The site on this target, a luciferase-like domain-containing protein from Chloroflexota, posed a mixed chemical problem. It offered a β-strand edge with backbone groups available for hydrogen bonding, a partly hydrophobic helical face, and a patch where tyrosines sat among charged side chains. The binder, an 87-residue miniprotein, had to accommodate all three at once. All structures and binding outcomes here were computed, and none was measured.

Target sequence: MLELAGAIADGVLLSWTAASYLDQAIQLVRDGANKAGRDPSEVDISGYLRVVVTDDLEAGRDSLQREIARYAGGGHYQSYFRNTGFDAEMVGAQAARDHSDNPATAAAISVNMQSELGVVGPAEVCRARIEELRGMGLTKPVIAPLTVGDTKDSYERTIKALAL

Starting binder: MKKKKLVLAVDMFPLDEVDDEDDADIDVDESKIEWLKELTEEQAKKVKKLFKSEEFLILLKILLEKFGSVKLEPEGGFLVMYFEVEQ

A model of the two together, with the target as the first chain:
């Protein structure tokens, strides 16, 4: 899939791509472009980043954990997460879902999986992490804001921190 | 000339579970919204549900107040929002 996108597409849109897998995903796109005789820089690499700017790290991680858990319930993303480094988390999430235990499903989403799939923290931490991902080749980060506390305050906090 | 610094998106996937409840009581100036693409019938259904969401309307109102206008298009299961940066 990623190699084919590199060979024929103007851009690639990454969703739920772990930071540790990002380098490999970008390399697959570049390899496809090279095999097709294209300049790899002609392929834009966009990605949706789940971000919340907050000093309340436990609430921020809980918000991200619940968002991941919504996708961990099955289908394409279950298989995708297993194949990109989160097999143990997905085994636990599936077992909890088999017993209709939504809290346990969310609890199966490890701290490591959260740190790989989202951006949570004070404004400077979030900005630094986004620039780190950009430096790895995520040329067009697209922000999908999460909520911590009051919805309006949470969105304003994240937008203000990142609209520079 | 100002440069765009931020592109936001909202995941439309979770909204398939939204009940047919009353709409959020949040006014948005739709004259400040530009659609970059015609919506398919399936996309229009998802967008209609999204515009009933209090969380989305809050976000949209913040963006319109801060940036003056917004350009929208669906992409990859998301509604992507681009801003016009005013002088």
């Amino acid at each position: 899939m990623l190699e084919l996108a590199g060979a024929i597409a103007d851009g690639v849109l990454l969703s739920w791509t772990a930071a540790s897998y990002l380098d490999q995903a970008i390399q697959l796109v570049r390899d496809g472009a090279n095999k097709a005789g294209r300049d790899p820089s002609e392929v834009d690499i966009s990605g949706y980043l789940r971000v919340v700017v907050t000093d309340d790290l436990e609430a921020g991680r809980d918000s991200l954990q619940r968002e991941i858990a919504r996708y961990a319930g099955g289908g394409h993303y279950q298989s995708y997460f297993r194949n990109t480094g989160f097999d143990a988390e997905m085994v636990g999430a599936q077992a909890a879902r088999d017993h209709s235990d939504n809290p346990a499903t969310a609890a199966a989403i490890s701290v490591n999986m959260q740190s790989e799939l989202g951006v949570v923290g004070p404004a400077e931490v979030c900005r630094a992490r986004i620039e780190e991902l950009r430096g790895m080749g995520l040329t067009k980060p697209v922000i999908a804001p999460l909520t911590v506390g009051d919805t309006k305050d949470s969105y304003e906090r994240t937008i203000k921190a990142l609209a520079l | 000339m100002k440069k765009k610094k931020l592109v936001l998106a909202v995941d439309m996937f979770p909204l398939d579970e939204v009940d047919d409840e009353d709409d959020a009581d949040i006014d948005v100036d739709e004259s400040k919204i530009e659609w970059l693409k015609e919506l398919t019938e399936e996309q229009a259904k998802k967008v209609k549900k999204l515009f009933k969401s209090e969380e989305f309307l809050i976000l949209l109102k913040i963006l319109l107040e801060k940036f003056g206008s917004v350009k929208l298009e669906p992409e990859g299961g998301f509604l992507v929002m681009y801003f016009e940066v005013e002088q």

In the starting model, the binder's first strand paired with the target's Ile143 through the backbones of Val7 and Ala9. Its second helix lay along the target helix carrying Tyr155 and Ile159, and its Asp11 formed a salt bridge with the target's Arg50. This design served as the first lead, and each mutant was made from the current lead and compared with it.

## Mutant 1

Binding to the target was modelled for Ala9→Ile with Pro14→Glu, and the result was a large loss relative to the starting design. Ala9 had sat in the paired strand against the target's Tyr48, while Pro14, in the following loop, touched the target's Arg70. The mutant could not be placed reliably. A branched side chain may have crowded the strand pairing, but the loop mutation could also have been responsible.

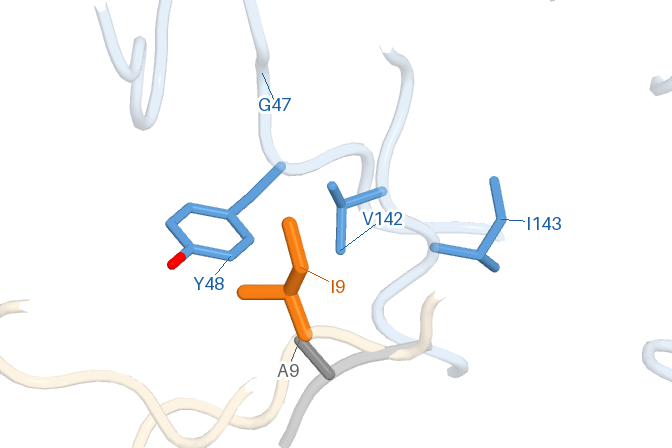
Ala9→Ile overlaid on the earlier pose near the target's Tyr48, Val142 and Ile143, with the old side chain gray, the new one orange and target residues blue. The close-ups each come from a single predicted structure, whose polar contacts are dashed; the text counts only contacts that most of the models share.

## Mutant 2

With Leu6→Pro and Ala9→Met, predicted recognition of the target was far poorer than in the current lead. Leu6 had rested against the target's Ile143, Leu162 and Ala163, and no dependable binding arrangement emerged after the change. Both mutations were plausible causes: proline lacks a backbone NH and fits strands poorly, while methionine again added bulk at position 9.

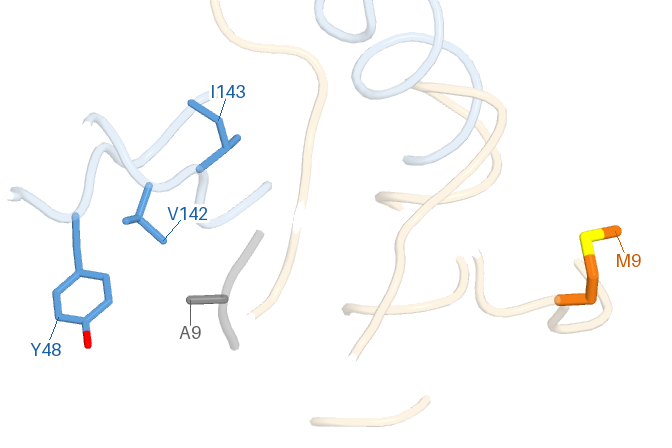
Ala9→Met overlaid on the earlier pose beside the target's Tyr48, Val142 and Ile143.

## Mutant 3

For the complex, Phe13→Met with Ile58→Tyr was predicted to be strongly affinity-reducing. Phe13, in the loop, had touched the target's Tyr71, and Ile58, in the second helix, had met the target's Thr151 and Lys152. The mutant's position on the target was uncertain. A tyrosine ring might not have fitted between the helices, although this pair did not separate the two effects.

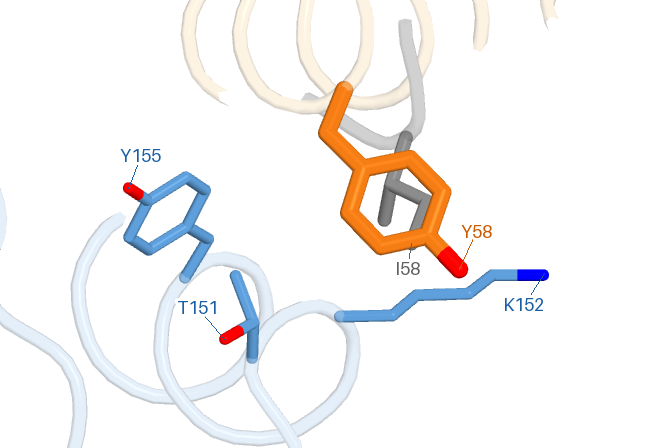
Ile58→Tyr beside the target's Thr151, Lys152 and Tyr155.

## Mutant 4

When the binder took on Phe78→Asn, its predicted engagement with the target was severely impaired. Phe78, on the fourth strand, had covered the target's Tyr48 and Arg50, and without it the model found no convincing placement. This single mutation suggested that a short, polar side chain offered too little reach and nonpolar surface here.

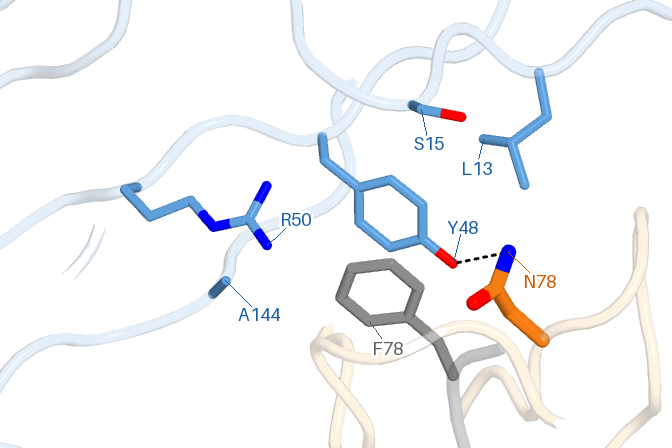
Phe78→Asn among the target's Leu13, Ser15, Tyr48 and Arg50.

## Mutant 5

For Pro14→Leu, the computed result was a gain in binding over the current lead. Proline had touched only the target's Arg70, whereas leucine also reached Tyr71, probably providing a better hydrophobic partner for that ring. Elsewhere, the binder's Ile62 and Phe67 gained contact with the target's Ile159 and Ala163, respectively, while the Asp11 salt bridge and the Phe13 contact with the target's Tyr71 dropped out. Leu14 was carried forward.

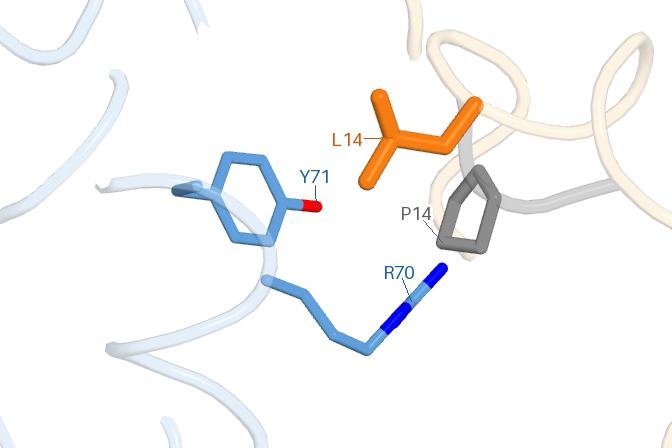
Pro14→Leu next to the target's Arg70 and Tyr71.

## Mutant 6

In the mutant carrying Asp11→Arg and Leu14→Trp, modelled recognition was poorer than in the current lead. Asp11 had hydrogen-bonded to the target's Tyr71, despite sitting near the like-charged Glu67. Arginine lost that bond and approached the target's Arg70, while tryptophan made no lasting contact. The binder shifted, and its second helix lost contacts too. Charge repulsion and an oversized loop residue may both have contributed.

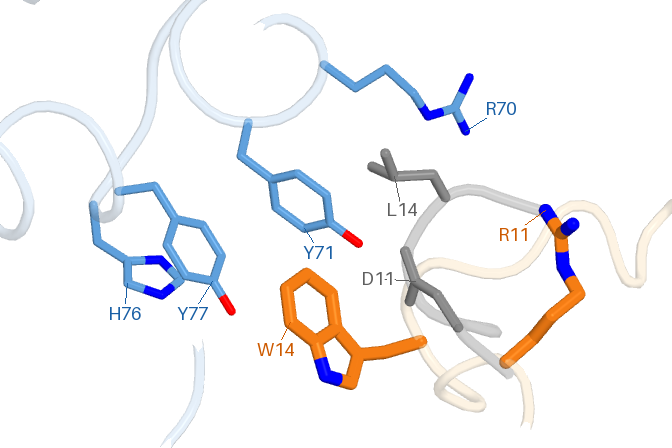
Asp11→Arg and Leu14→Trp near the target's Arg70, Tyr71, His76 and Tyr77.

## Mutant 7

Ala9→Gly with Val80→Leu was an affinity-enhancing change in the prediction. Gly9 kept the pairing with the target's Ile143 and replaced side-chain contact with a backbone hydrogen bond to the target's Tyr48. On the fourth strand, Val80 had only grazed that tyrosine, whereas Leu80 reached the target's Val142. The binder's Asp11 also gained a backbone bond to Tyr48, although Glu75 lost its own.

Removing the methyl group may have let the strand settle closer, consistent with the losses seen with larger residues at position 9, but leucine's share was unknown. Both mutations entered the lead.

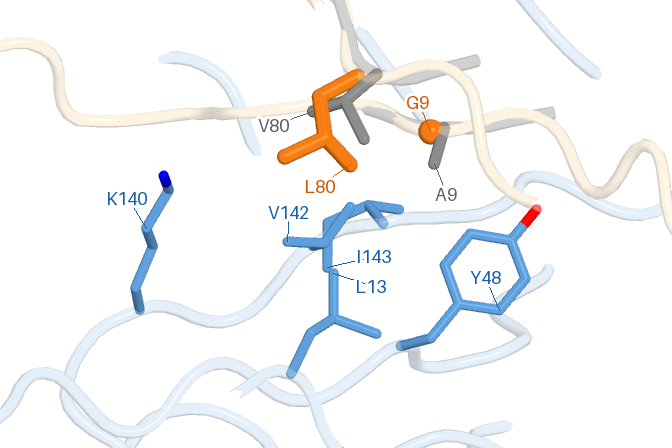
Ala9→Gly and Val80→Leu near the target's Tyr48, Val142 and Ile143.

## Mutant 8

With Phe78→Met, engagement with the target was expected to be preserved. In the current lead, Phe78 touched the target's Leu13, Ser15 and Tyr48, and methionine kept the contacts with Leu13 and Tyr48. An aromatic ring thus appeared dispensable when the replacement was longer and less polar than asparagine. The lead was unchanged.

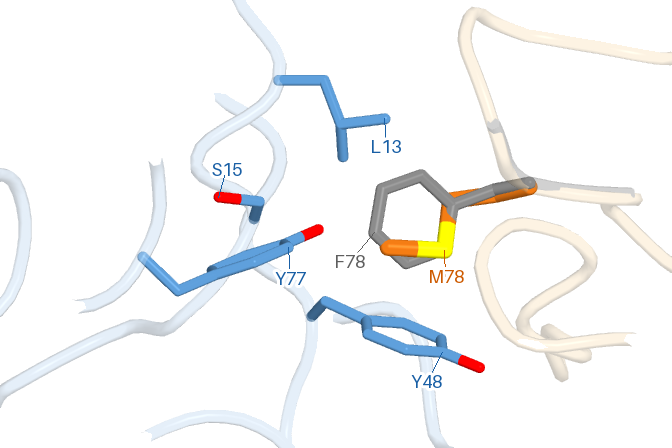
Phe78→Met beside the target's Leu13, Ser15 and Tyr48.

## Mutant 9

Binding was modelled for Leu6→Phe, and the result was approximate parity with the current lead. The ring kept leucine's contact with the target's Ala163 but lost Leu162. Meanwhile, the binder's Phe67 reached the target's Leu164 and its Phe83 reached Ala163. Hydrophobic contact seemed to have been redistributed without net benefit, and the mutant was set aside.

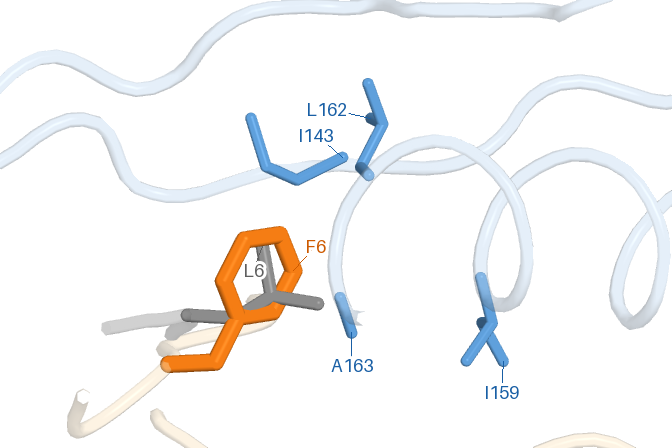
Leu6→Phe near the target's Ile159, Leu162 and Ala163.

## Mutant 10

With Phe13→Met and Asp25→Glu, predicted recognition was about equal to that of the current lead. Phe13 had spanned the target's Tyr71, His76 and Tyr77, but methionine touched only Tyr77. Loop position 25 stayed out of the interface with either acid. Neither mutation was kept. The apparent tolerance of Met13 cast suspicion on Tyr58 in mutant 3, though that mutant had a different parent.

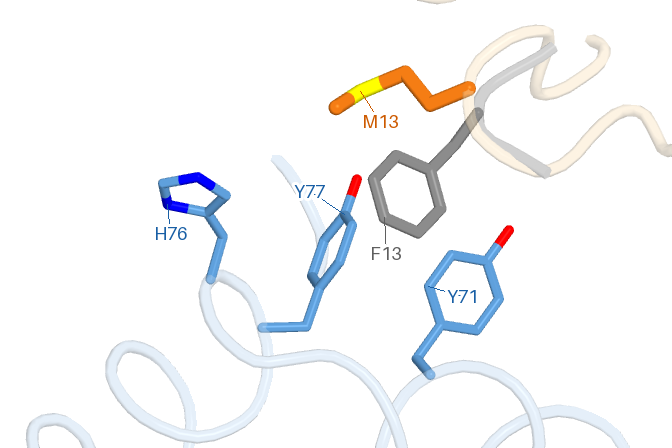
Phe13→Met near the target's Tyr71, His76 and Tyr77.

## Mutant 11

Together, Phe13→His, Ile62→Tyr and Leu80→Met were computed to be roughly affinity-neutral. His13 hydrogen-bonded to the target's Tyr77 but gave up Tyr71 and His76. In the helix, Tyr62 kept the target's Glu156 and exchanged Lys152 and Tyr155 for Ile159. Met80 added the target's Tyr48 to its Val142 contact, while Gly9 lost its bond to Tyr48. These gains and losses may have cancelled, and the lead stayed as it was.

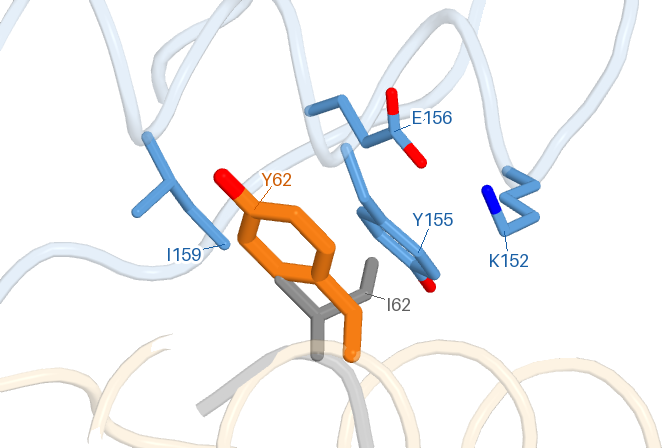
Ile62→Tyr along the target's Lys152, Tyr155, Glu156 and Ile159.

## Mutant 12

When the binder took on Leu59→Tyr and Tyr82→Phe, modelled engagement was greatly impaired. Leu59, in the second helix, had sat against the target's Pro145 and Tyr155. Tyrosine kept both, reached Ile159 and hydrogen-bonded to the backbone of the target's Ile143. On the fourth strand, removing the Tyr82 hydroxyl eliminated a bond to the target's Lys140. The contacts did not readily explain so large a loss, though a bulky polar ring beside the paired strands may have introduced strain.

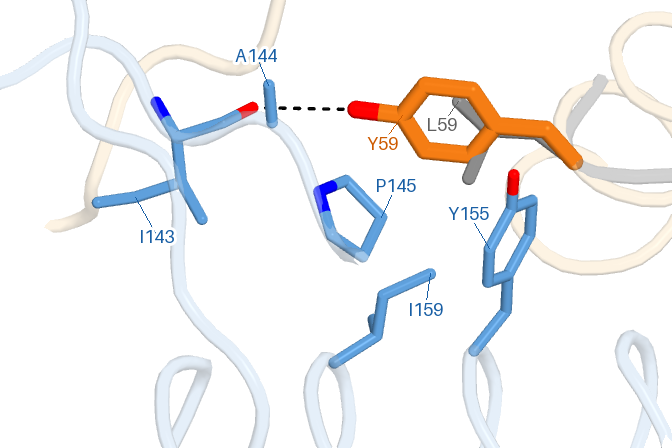
Leu59→Tyr among the target's Ile143, Pro145, Tyr155 and Ile159.

## Mutant 13

For Val7→Phe, Leu14→Asp and Glu75→Met, the predicted result was a loss of binding relative to the current lead. Phe7 retained the strand pairing and the target's Val142 but lost Lys140. Asp14 formed a salt bridge with the target's Arg70, yet gave up Tyr71 and lay near the like-charged Glu67. On the third strand, Met75 leaned on the target's Leu13, which glutamate had only brushed. The binder's Phe13 also lost the target's His76 and Tyr77. An acid may have suited the loop less well than leucine, but no mutation was isolated.

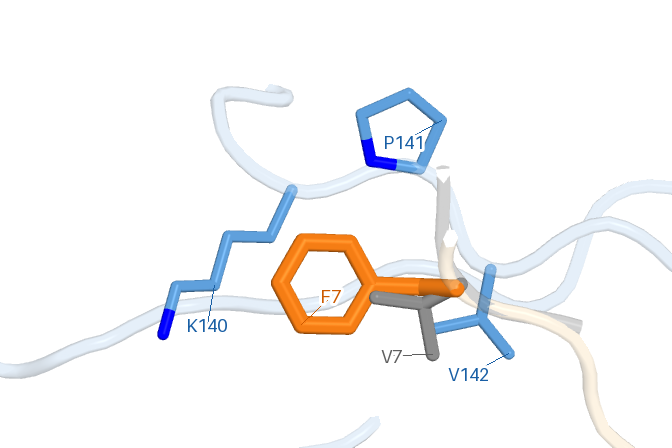
Val7→Phe beside the target's Lys140, Pro141 and Val142.

## Mutant 14

With Leu8→Ile, Leu59→Gln and Ile62→Gly, computed recognition was much poorer than in the current lead. Leu8 had contacted the target's Ile143 and Ile159, while Leu59 and Ile62 had flanked the target's Tyr155. No trustworthy complex was obtained. The combination reshaped one hydrophobic side chain, made another polar and removed the third, probably disrupting the nonpolar cluster. Glycine may also have loosened the helix.

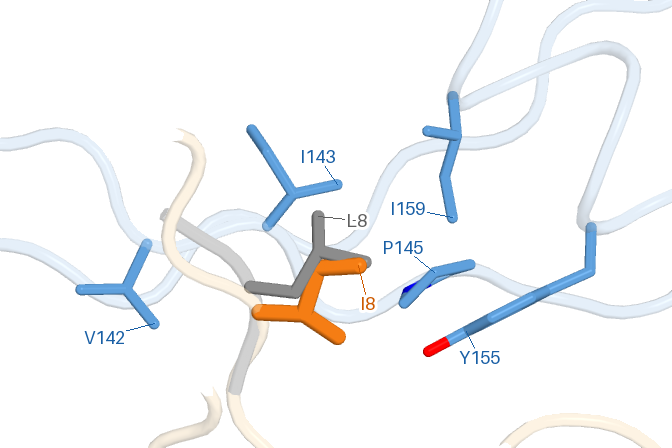
Leu8→Ile near the target's Ile143, Pro145, Tyr155 and Ile159.

## Mutant 15

Asp11→Glu with Phe78→Tyr was sharply affinity-reducing in the model. Glutamate kept the salt bridge to the target's Arg50 and the hydrogen bond to Tyr71, which aspartate made in this lead, but lost its contacts with Tyr48. Tyr78 kept phenylalanine's contacts and added a hydrogen bond to the target's Ser15. Nearby, the binder's Phe13 lost the target's His76 and Tyr77, and its Leu14 lost Arg70. Two slightly longer side chains may have displaced the loop despite their conservative chemistry.

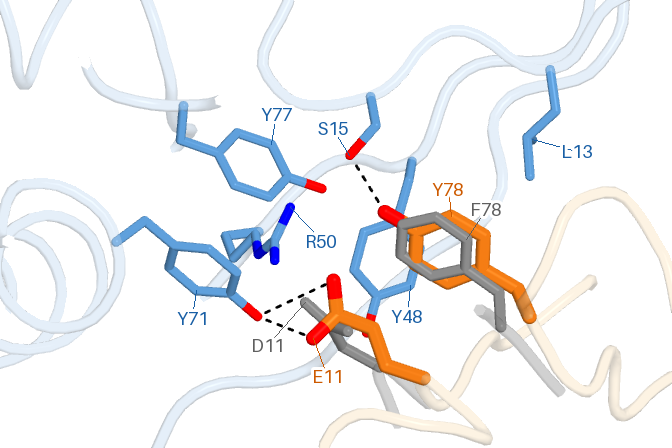
Asp11→Glu and Phe78→Tyr near the target's Ser15, Tyr48, Arg50 and Tyr71.

## Mutant 16

With Leu6→Phe and Ser69→Pro, engagement was predicted to be enhanced. Phe6 touched the target's Leu162 and Ala163, as leucine had, and loop position 69 made no persistent contact before or after. The binder's Phe13 lost the target's His76, so the contacts did not explain the gain. Because Leu6→Phe alone had been neutral in the same lead, the benefit apparently depended on proline, which perhaps stiffened the loop. Both mutations were carried forward.

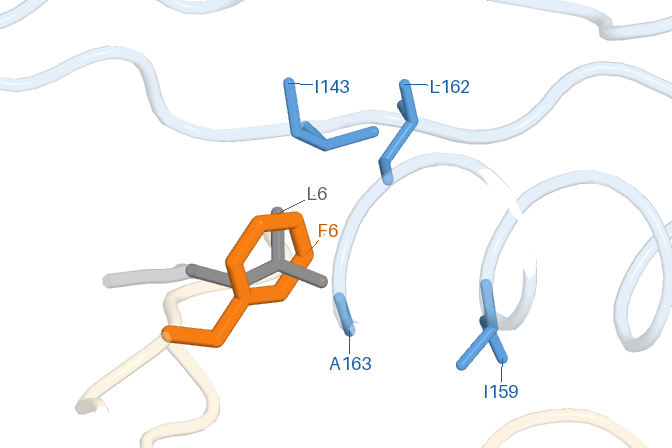
Leu6→Phe beside the target's Ile143, Leu162 and Ala163.

## Mutant 17

For Glu75→Asp, computed binding was roughly on a par with the current lead. Glutamate had only skimmed the target's Leu13, whereas Asp75 made a backbone hydrogen bond to the target's Tyr48. The binder's Phe13 and Glu55 regained the target's His76 and Thr151, respectively, but its Tyr82 lost the bond to Lys140. Side-chain length seemed to matter little between these acids, and Glu75 was retained.

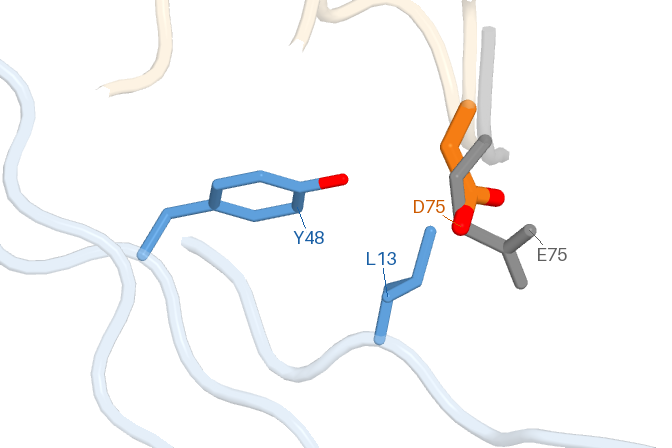
Glu75→Asp near the target's Leu13 and Tyr48.

## Mutant 18

With Phe13→Met, Phe78→Lys and Tyr82→His, predicted recognition was improved over the current lead. Met13 kept the contact with the target's Tyr77. Lys78 lost the target's Leu13 but lay against Tyr48 and hydrogen-bonded to Ser15, while His82 no longer held the target's Lys140. The binder's Val10 gained a backbone bond to Tyr48, and its Ile58 and Ile62 lost the target's Tyr155.

Lysine's long aliphatic stem may have supplied the reach that asparagine lacked while placing a polar tip beside the serine. The gain could not be assigned to any one mutation, and all three were kept.

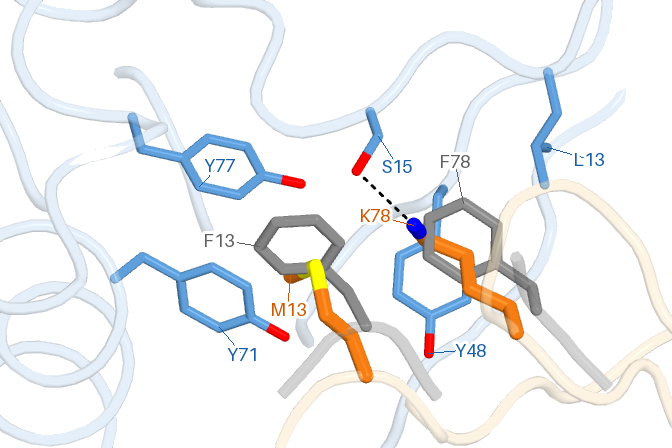
Phe78→Lys and Phe13→Met near the target's Ser15, Tyr48 and Tyr77.

## The resulting design

Mutant 18 was the best design overall, with a confidently modelled interface and predicted binding far better than at the start. It carried Leu6→Phe, Ala9→Gly, Phe13→Met, Pro14→Leu, Ser69→Pro, Phe78→Lys, Val80→Leu and Tyr82→His.

Final binder: MKKKKFVLGVDMMLLDEVDDEDDADIDVDESKIEWLKELTEEQAKKVKKLFKSEEFLILLKILLEKFGPVKLEPEGGKLLMHFEVEQ

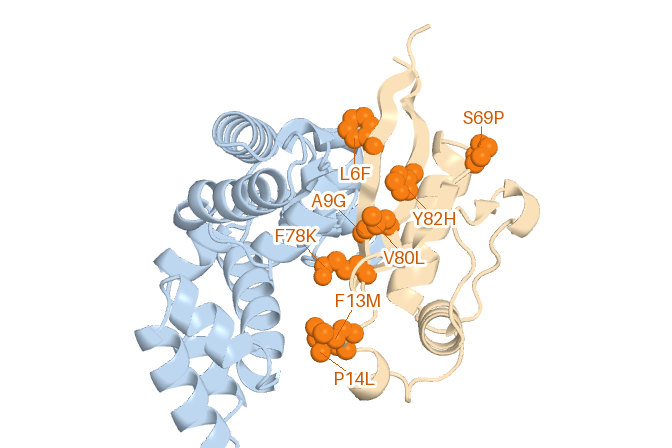
The final complex, with the target pale blue, the binder pale orange and side chains that differ from the start as orange spheres.

## What the target wanted

The predictions favored a binder strand paired with the target's Ile143 through positions 7 and 9, with minimal bulk at 9 and backbone bonds from positions 9 to 11 to the target's Tyr48. They favored a short acid at 11 for the target's Arg50 and Tyr71, and leucine at 14 against Arg70 and Tyr71. Binder positions 6, 8, 58, 59 and 62 presented hydrophobic side chains to the target surface running from Thr151 to Ala163. Position 78 suited a side chain with a substantial nonpolar portion against the target's Tyr48, as in phenylalanine, methionine or lysine. Position 13 tolerated several residues, and proline at 69 appeared to help indirectly.

The clearest substitution to avoid was asparagine at 78. Others were disfavored only in combinations: proline at 6, bulk at 9, arginine or glutamate at 11, acids or tryptophan at 14, tyrosine at 58, 59 or 78, and glutamine at 59 with glycine at 62. An added hydrogen bond or salt bridge did not by itself assure better predicted binding, especially when neighboring contacts were lost.